A nanobody against a NifU family Fe-S cluster assembly protein

The surface that the starting nanobody covered was a helical stretch and the loop following it, where charged side chains lay beside hydrophobic ones and exposed backbone. It belonged to a NifU family Fe-S cluster assembly protein of the SUF system. All structures and binding outcomes here came from computation, and none was measured.

Target sequence: MSYNIYQENILDYYKHPRNKGKVANPDVKFRELNPLCGDDIEVSIKLEGNKIKEIMFDGHGCAISQASASMMAEHLEGKNIEDANKFSKDDMLGILGIPISHARLRCALLGARVMKEAVYSHLNKQPSLVRQKLVKEGLIF

Starting nanobody: QVQLQESGGGLVQAGGSLRLSCAASGSTVSNKVITWYRQAPGKQREWVATMFSDGKIRYASSVEGRFTLSRDNAKNTVYLQMNSLKPEDTAVYYCNLIEDEVQYWGQGTQVTVSS

Co-folded model of the target and the binder:
Amino acid sequence: MSYNIYQENILDYYKHPRNKGKVANPDVKFRELNPLCGDDIEVSIKLEGNKIKEIMFDGHGCAISQASASMMAEHLEGKNIEDANKFSKDDMLGILGIPISHARLRCALLGARVMKEAVYSHLNKQPSLVRQKLVKEGLIF
Amino acid sequence: QVQLQESGGGLVQAGGSLRLSCAASGSTVSNKVITWYRQAPGKQREWVATMFSDGKIRYASSVEGRFTLSRDNAKNTVYLQMNSLKPEDTAVYYCNLIEDEVQYWGQGTQVTVSS
Repeated sequence: MSYNIYQENILDYYKHPRNKGKVANPDVKFRELNPLCGDDIEVSIKLEGNKIKEIMFDGHGCAISQASASMMAEHLEGKNIEDANKFSKDDMLGILGIPISHARLRCALLGARVMKEAVYSHLNKQPSLVRQKLVKEGLIF
Repeated sequence: QVQLQESGGGLVQAGGSLRLSCAASGSTVSNKVITWYRQAPGKQREWVATMFSDGKIRYASSVEGRFTLSRDNAKNTVYLQMNSLKPEDTAVYYCNLIEDEVQYWGQGTQVTVSS
């Protein structure tokens, strides 16, 4: 990969992840598997009102999916929970900063997928509507 | 068809300033993810700055405080204002736009900073 030194991002976030761990007594918890890469990512969130007080991810996966989760968690921490709606798949690709082949899109978008699904499921108790929203956003293939 | 054209490069003395432009056609720059990269001869392409769909901007640590990224929706153009230029900033600068997972690149504009 020719991106790492100039982005400083993917390998750095993979080897020194931000926001990795589990939130104590979380208000929101969600887990996602990526069958393509064998990734297993869990998200936990502590809220203060509508603000994301703490957001952590845990699990394992390839460098891209781990960096994706770490970058997304760092991005959302401290923000209003509804701001997840404003963060697009293209924003996630922009944070990663590398050309992403179609075959690697699932790994690249995993952080956005898992964290948005966790947030939307917390805000809306109808799973079919949450899934429809994620499909419309291009986060479910 | 989305096309990007960079302009505004040139030769400038250290400490000087340049403003690069990235004009888009076939898509709008509003609410898009726009990134500037640069590549010096014999080196890998380096991330410079990104404007996200909500207008937030991140800069590489090597340019933060000296470079400013902005967007003019009426002209469908993104600008990179480069101040306090150093010889290390010498590179071809490329504009990148992401739309629906597809990345579009311009042809680049040369910036040369003499000591």

Numbering runs sequentially along each chain, without an antibody scheme. The binder's V33, in CDR1, rested against the target's helical D90 and D91. In CDR2, F52 lay on target D91, G94 and I95, while S53 hydrogen bonded to D91. CDR3 reached target K89, D90 and L93, and framework Y37 hydrogen bonded to the backbone of target G97 in the loop. Each design modified the incumbent, the best sequence up to that point.

R58K, in CDR2, was predicted to diminish binding. Neither arginine nor lysine held a steady contact with the target. Elsewhere, binder F52 met target H75, binder K56 settled against target K79, and binder D54 approached the similarly charged target D83. That repulsion may have contributed, but the contacts gave no clear explanation.

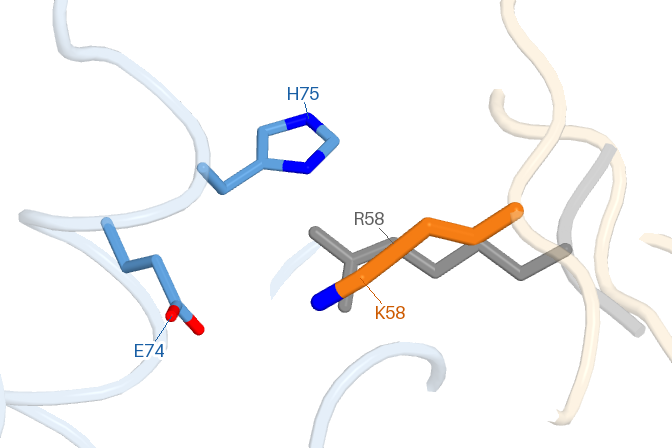
R58K near target E74 and H75, with the old side chain gray, the new one orange and target residues blue. These views use one predicted model apiece and draw its polar contacts as dashes; only those that persist from model to model count as bonds in the text.

With E101Q, in CDR3, predicted binding diminished sharply. The glutamate had formed a salt bridge with target K89 and lain against K89, L93 and L105. Neutral glutamine reached K89 with a hydrogen bond instead and lost L105, while the neighbouring binder D100 also lost its salt bridge to K89. Losing both charge pairings plausibly outweighed a new one between binder D54 and target K79.

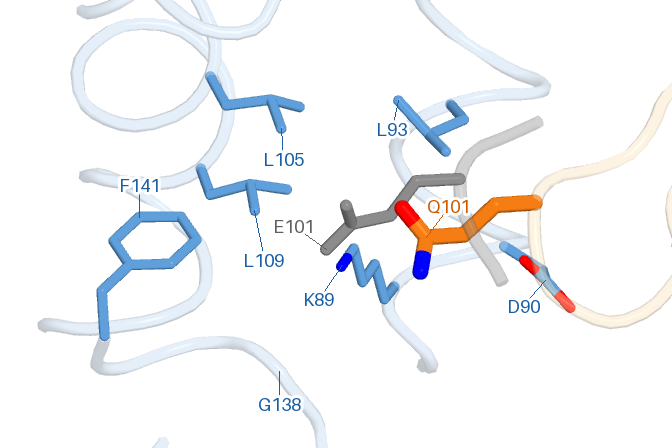
E101Q among target K89, D90, L93 and L105.

V33I was also predicted to diminish binding greatly. The CDR1 valine had fitted against target D90 and D91, but with isoleucine the model could not place the nanobody reliably. A single extra carbon had been added, suggesting that there was little spare room against the helix.

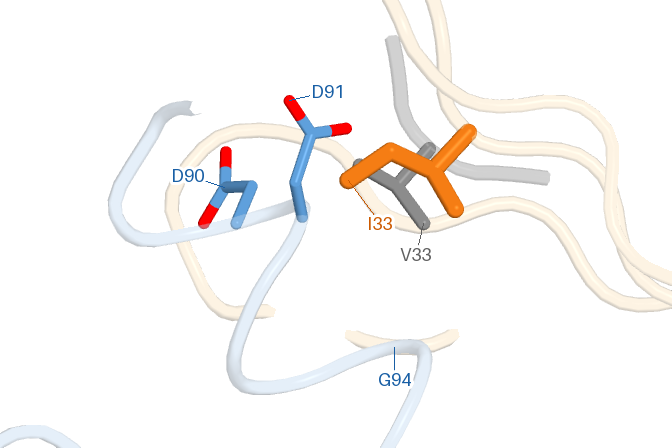
V33I beside target D90, D91 and G94.

The next design combined F52N and S53K in CDR2, and predicted binding fell steeply. No dependable binding geometry emerged. Asparagine removed the ring that had covered target G94 and I95, and lysine replaced a small hydroxyl that had bonded to D91. Either change could have been responsible.

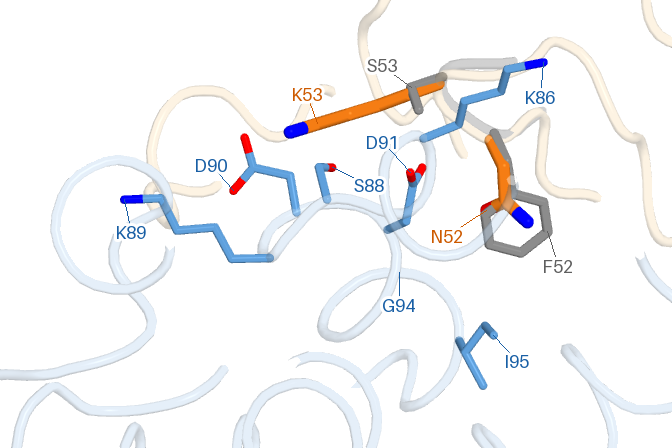
F52N and S53K laid onto the earlier design's pose, near target D91, G94 and I95.

Together, I98R and D100Y in CDR3 were predicted to diminish binding severely, leaving the complex uncertain. Binder I98 had sat against target D90 and L93, and D100 had paired with target K89. Arginine put charge at a partly hydrophobic contact and tyrosine could not form the salt bridge, but their effects could not be separated.

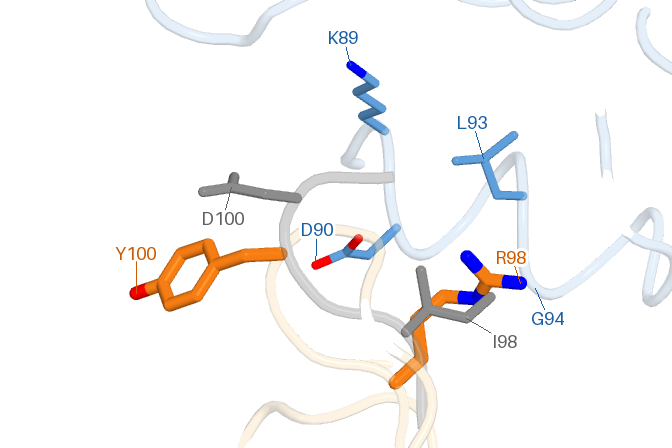
I98R and D100Y near target K89, D90 and L93.

A large drop in predicted binding followed V33E with E99D, again without a trustworthy pose. A glutamate in place of V33 would have faced the acidic target D90 and D91, so repulsion was a likely cause. CDR3's E99 had only grazed D90, although shortening it could have affected the loop.

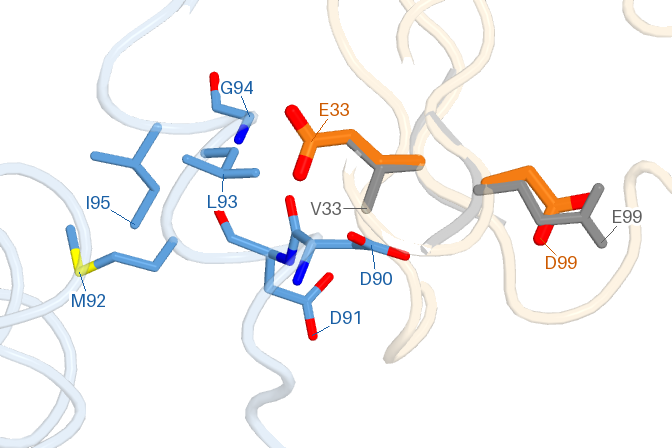
V33E and E99D laid onto the earlier design's pose, near target D90 and D91.

S53V with R58G was predicted to diminish binding markedly, and the nanobody's position became unclear. Valine lacked the hydroxyl with which serine had bonded to target D91. R58 had no lasting target contact, but glycine could have loosened the binder's own structure. Neither change could be singled out.

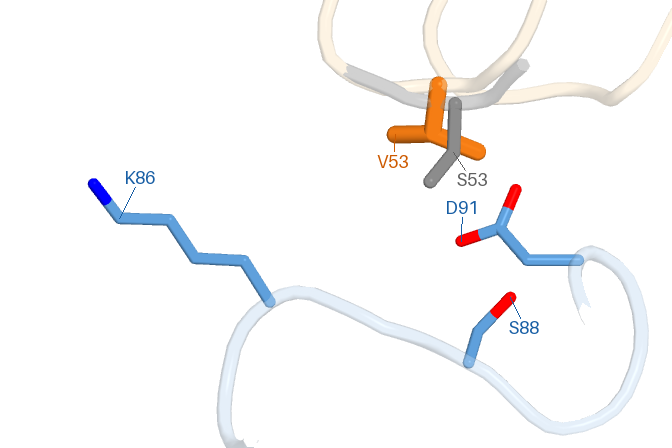
S53V laid onto the earlier design's pose, near target K86, S88 and D91.

S53T with K56S, both in CDR2, was predicted to boost binding. Threonine kept the backbone and side-chain hydrogen bonds to target D91 and added packing against it. Serine made no steady contact, but it removed a positive charge from beside target K79. Either could have helped, despite binder F52 losing touch with target G94. This design became the incumbent.

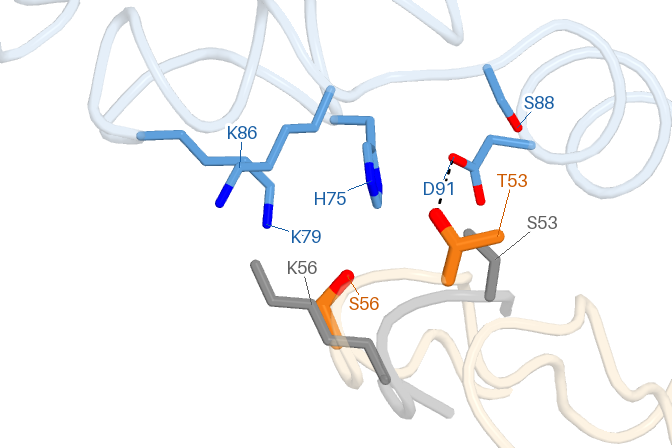
S53T and K56S near target H75, K79, S88 and D91.

T53R diminished predicted binding. Arginine kept the backbone bond and packing at target D91, but its side chain hydrogen bonded to target S88 instead, and binder D54 moved near the acidic target D83. A compact residue seemed to suit this spot better than a long one, even one opposite in charge to D91.

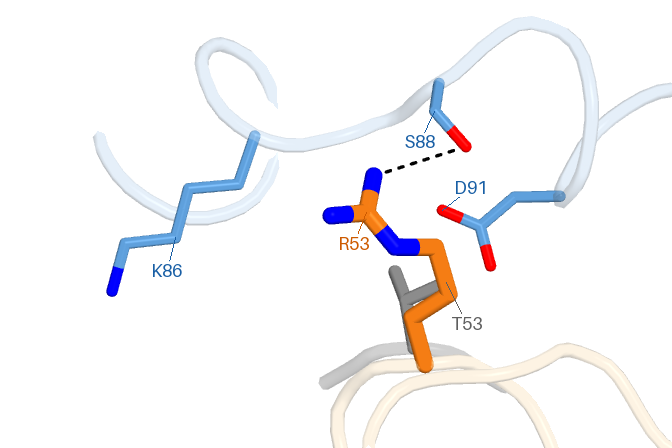
T53R beside target K86, S88 and D91.

R58Y with E101L left predicted binding essentially unchanged, so the incumbent stayed. Tyrosine only brushed target H75, much as arginine had. Leucine gave up the salt bridge to target K89 but kept the backbone bond to D90 and nestled against K89, L93, L105 and L109. Hydrophobic contact may have compensated, helped by binder F52 regaining target G94. Unlike with E101Q, binder D100 kept its salt bridge.

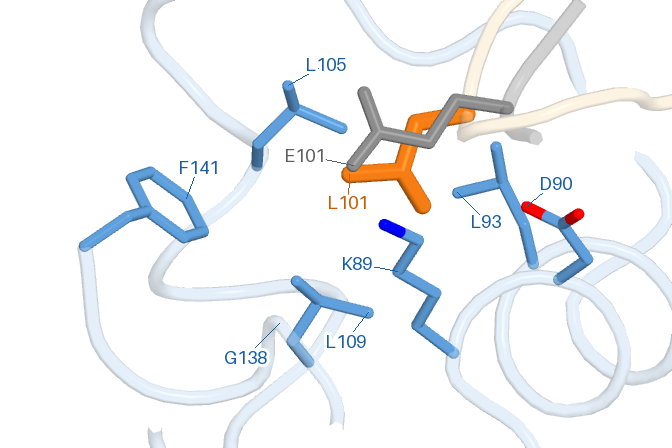
E101L among target K89, L93, L105 and L109.

S56L was predicted to diminish binding. Neither residue engaged the target steadily, so the contacts did not account for the result. Leaving a hydrophobic side chain exposed on CDR2 was one possible cost.

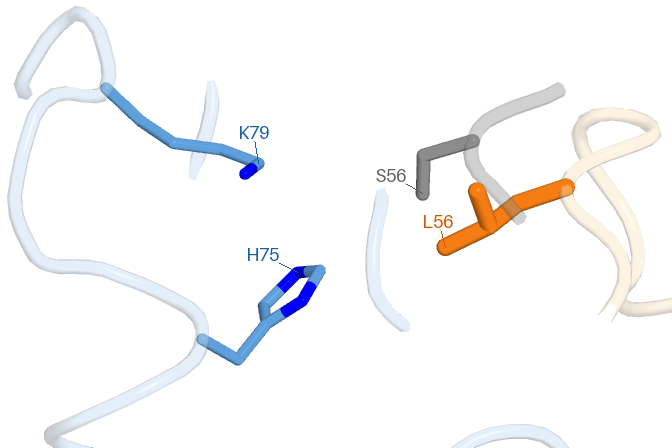
S56L near target H75 and K79.

Predicted binding got a boost from E101G, which was carried forward. Glycine surrendered the salt bridge to target K89 and the packing on K89, L93 and L105, keeping only the backbone bond to D90. Binder D100 still paired with K89, and binder S56 gained a hydrogen bond to target K79. Glycine's flexibility may have let CDR3 settle more comfortably. The charge at position 101 was evidently dispensable here, which made the loss of D100's pairing a likelier explanation for E101Q.

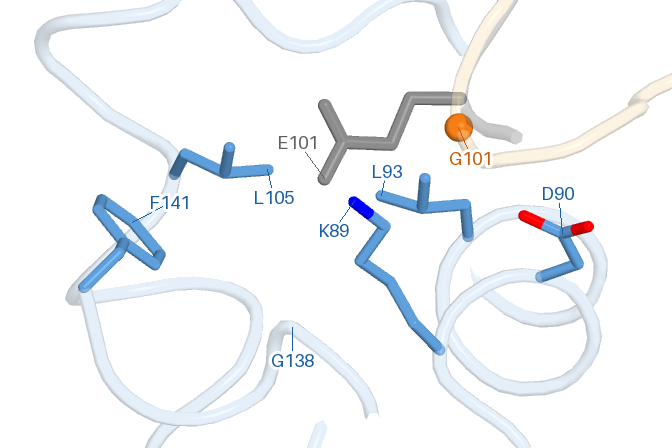
E101G near target K89, D90, L93 and L105.

T53I with Q103F was predicted to boost binding further, giving a new incumbent. Isoleucine lost the side-chain hydrogen bond to target D91 but retained the backbone bond and packing. In CDR3, Q103 had by then only skimmed target I98 and P99, whereas phenylalanine spread across target L93, G97, I98 and P99. Framework R45 also gained a bond to the backbone of target G97. Covering this hydrophobic patch was an appealing explanation, though neither change was tested alone.

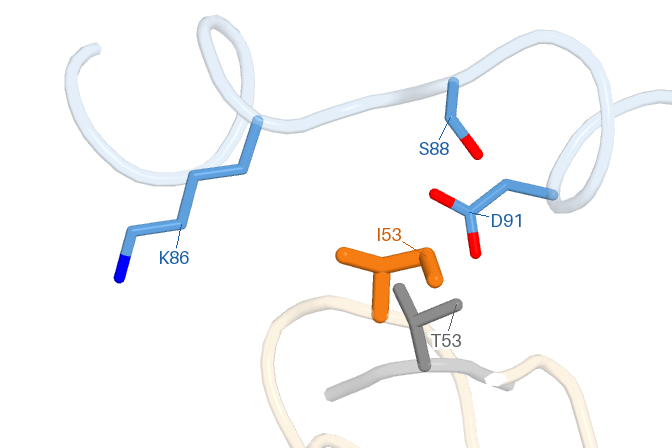
T53I beside target K86, S88 and D91.

The pair I98V and F103L was predicted to diminish binding substantially. Both CDR3 side chains shrank and both lost target L93: valine touched only target D90, and leucine only target G97 and I98. Binder D100 also lost its salt bridge to target K89. New contacts from binder Y37 to target G97 and binder R58 to target E74 apparently could not make up for this.

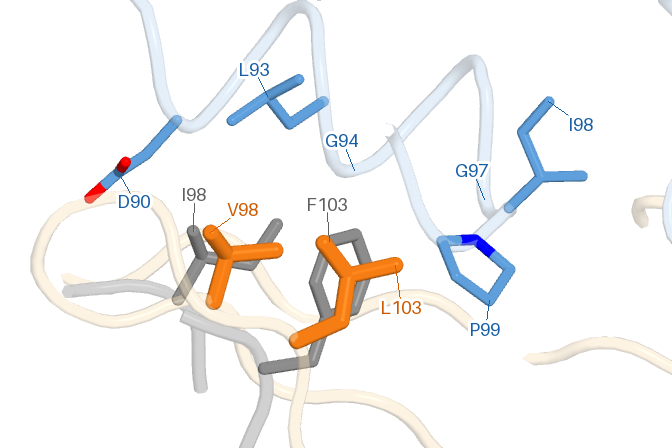
I98V and F103L near target D90, L93, G97, I98 and P99.

E99R lowered predicted binding. Like glutamate, arginine scarcely reached target D90, so reversing the charge earned no salt bridge. Instead, binder D100 lost target K89 and came near the like-charged D90, while binder R45 lost its bond to target G97. The effect was probably indirect, through the shape of CDR3.

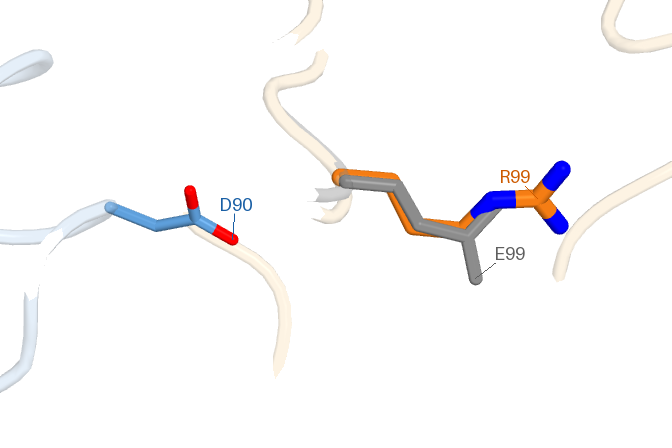
E99R near target D90.

F103E was predicted to diminish binding drastically, and no reliable pose remained. It exchanged the ring lying over target L93, G97, I98 and P99 for a carboxylate, which would be poorly accommodated by hydrophobic side chains and backbone carbonyls.

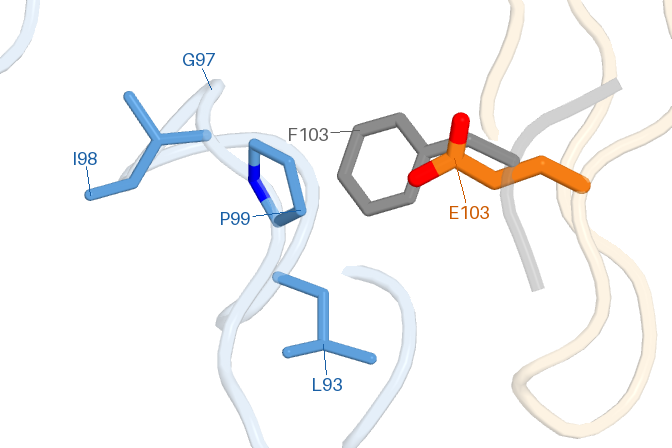
F103E near target L93, G97, I98 and P99.

The best design overall was therefore the incumbent formed by T53I with Q103F. It differed from the start by S53I, K56S, E101G and Q103F, and was predicted to bind far better, with a confidently modelled interface.

Final nanobody: QVQLQESGGGLVQAGGSLRLSCAASGSTVSNKVITWYRQAPGKQREWVATMFIDGSIRYASSVEGRFTLSRDNAKNTVYLQMNSLKPEDTAVYYCNLIEDGVFYWGQGTQVTVSS

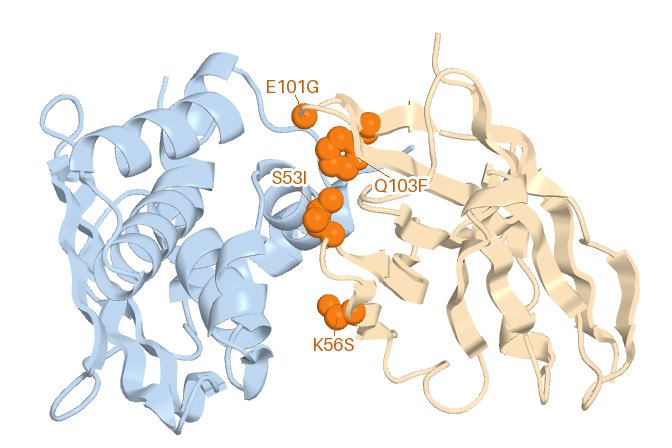
The whole final complex, with the target pale blue, the binder pale orange and side chains that differ from the start shown as orange spheres.

Taken together, the predictions favored a binder that gripped target K89 to D91 and covered the hydrophobic surface from L93 to P99. That meant valine at binder position 33, isoleucine at 98 and phenylalanine at 52 and 103, although F52 and I98 were only changed in pairs. Position 53 suited threonine or isoleucine, with its backbone bonded to target D91. Aspartate at 100 paired with target K89, glycine at 101 kept a backbone bond to D90, and serine at 56 reached K79. Framework Q44, R45, W47, Y94 and W105 also lay against the target's N-terminal residues in the final model, but their importance went untested.

The predictions disfavored extra bulk or acid at binder position 33, long basic residues at 53, leucine at 56, lysine at 58, arginine at 99, glutamine at 101 and acid at 103. They also argued against uncovering target L93 or disturbing the salt bridge between binder D100 and target K89, since every design that showed either loss had weaker predicted binding.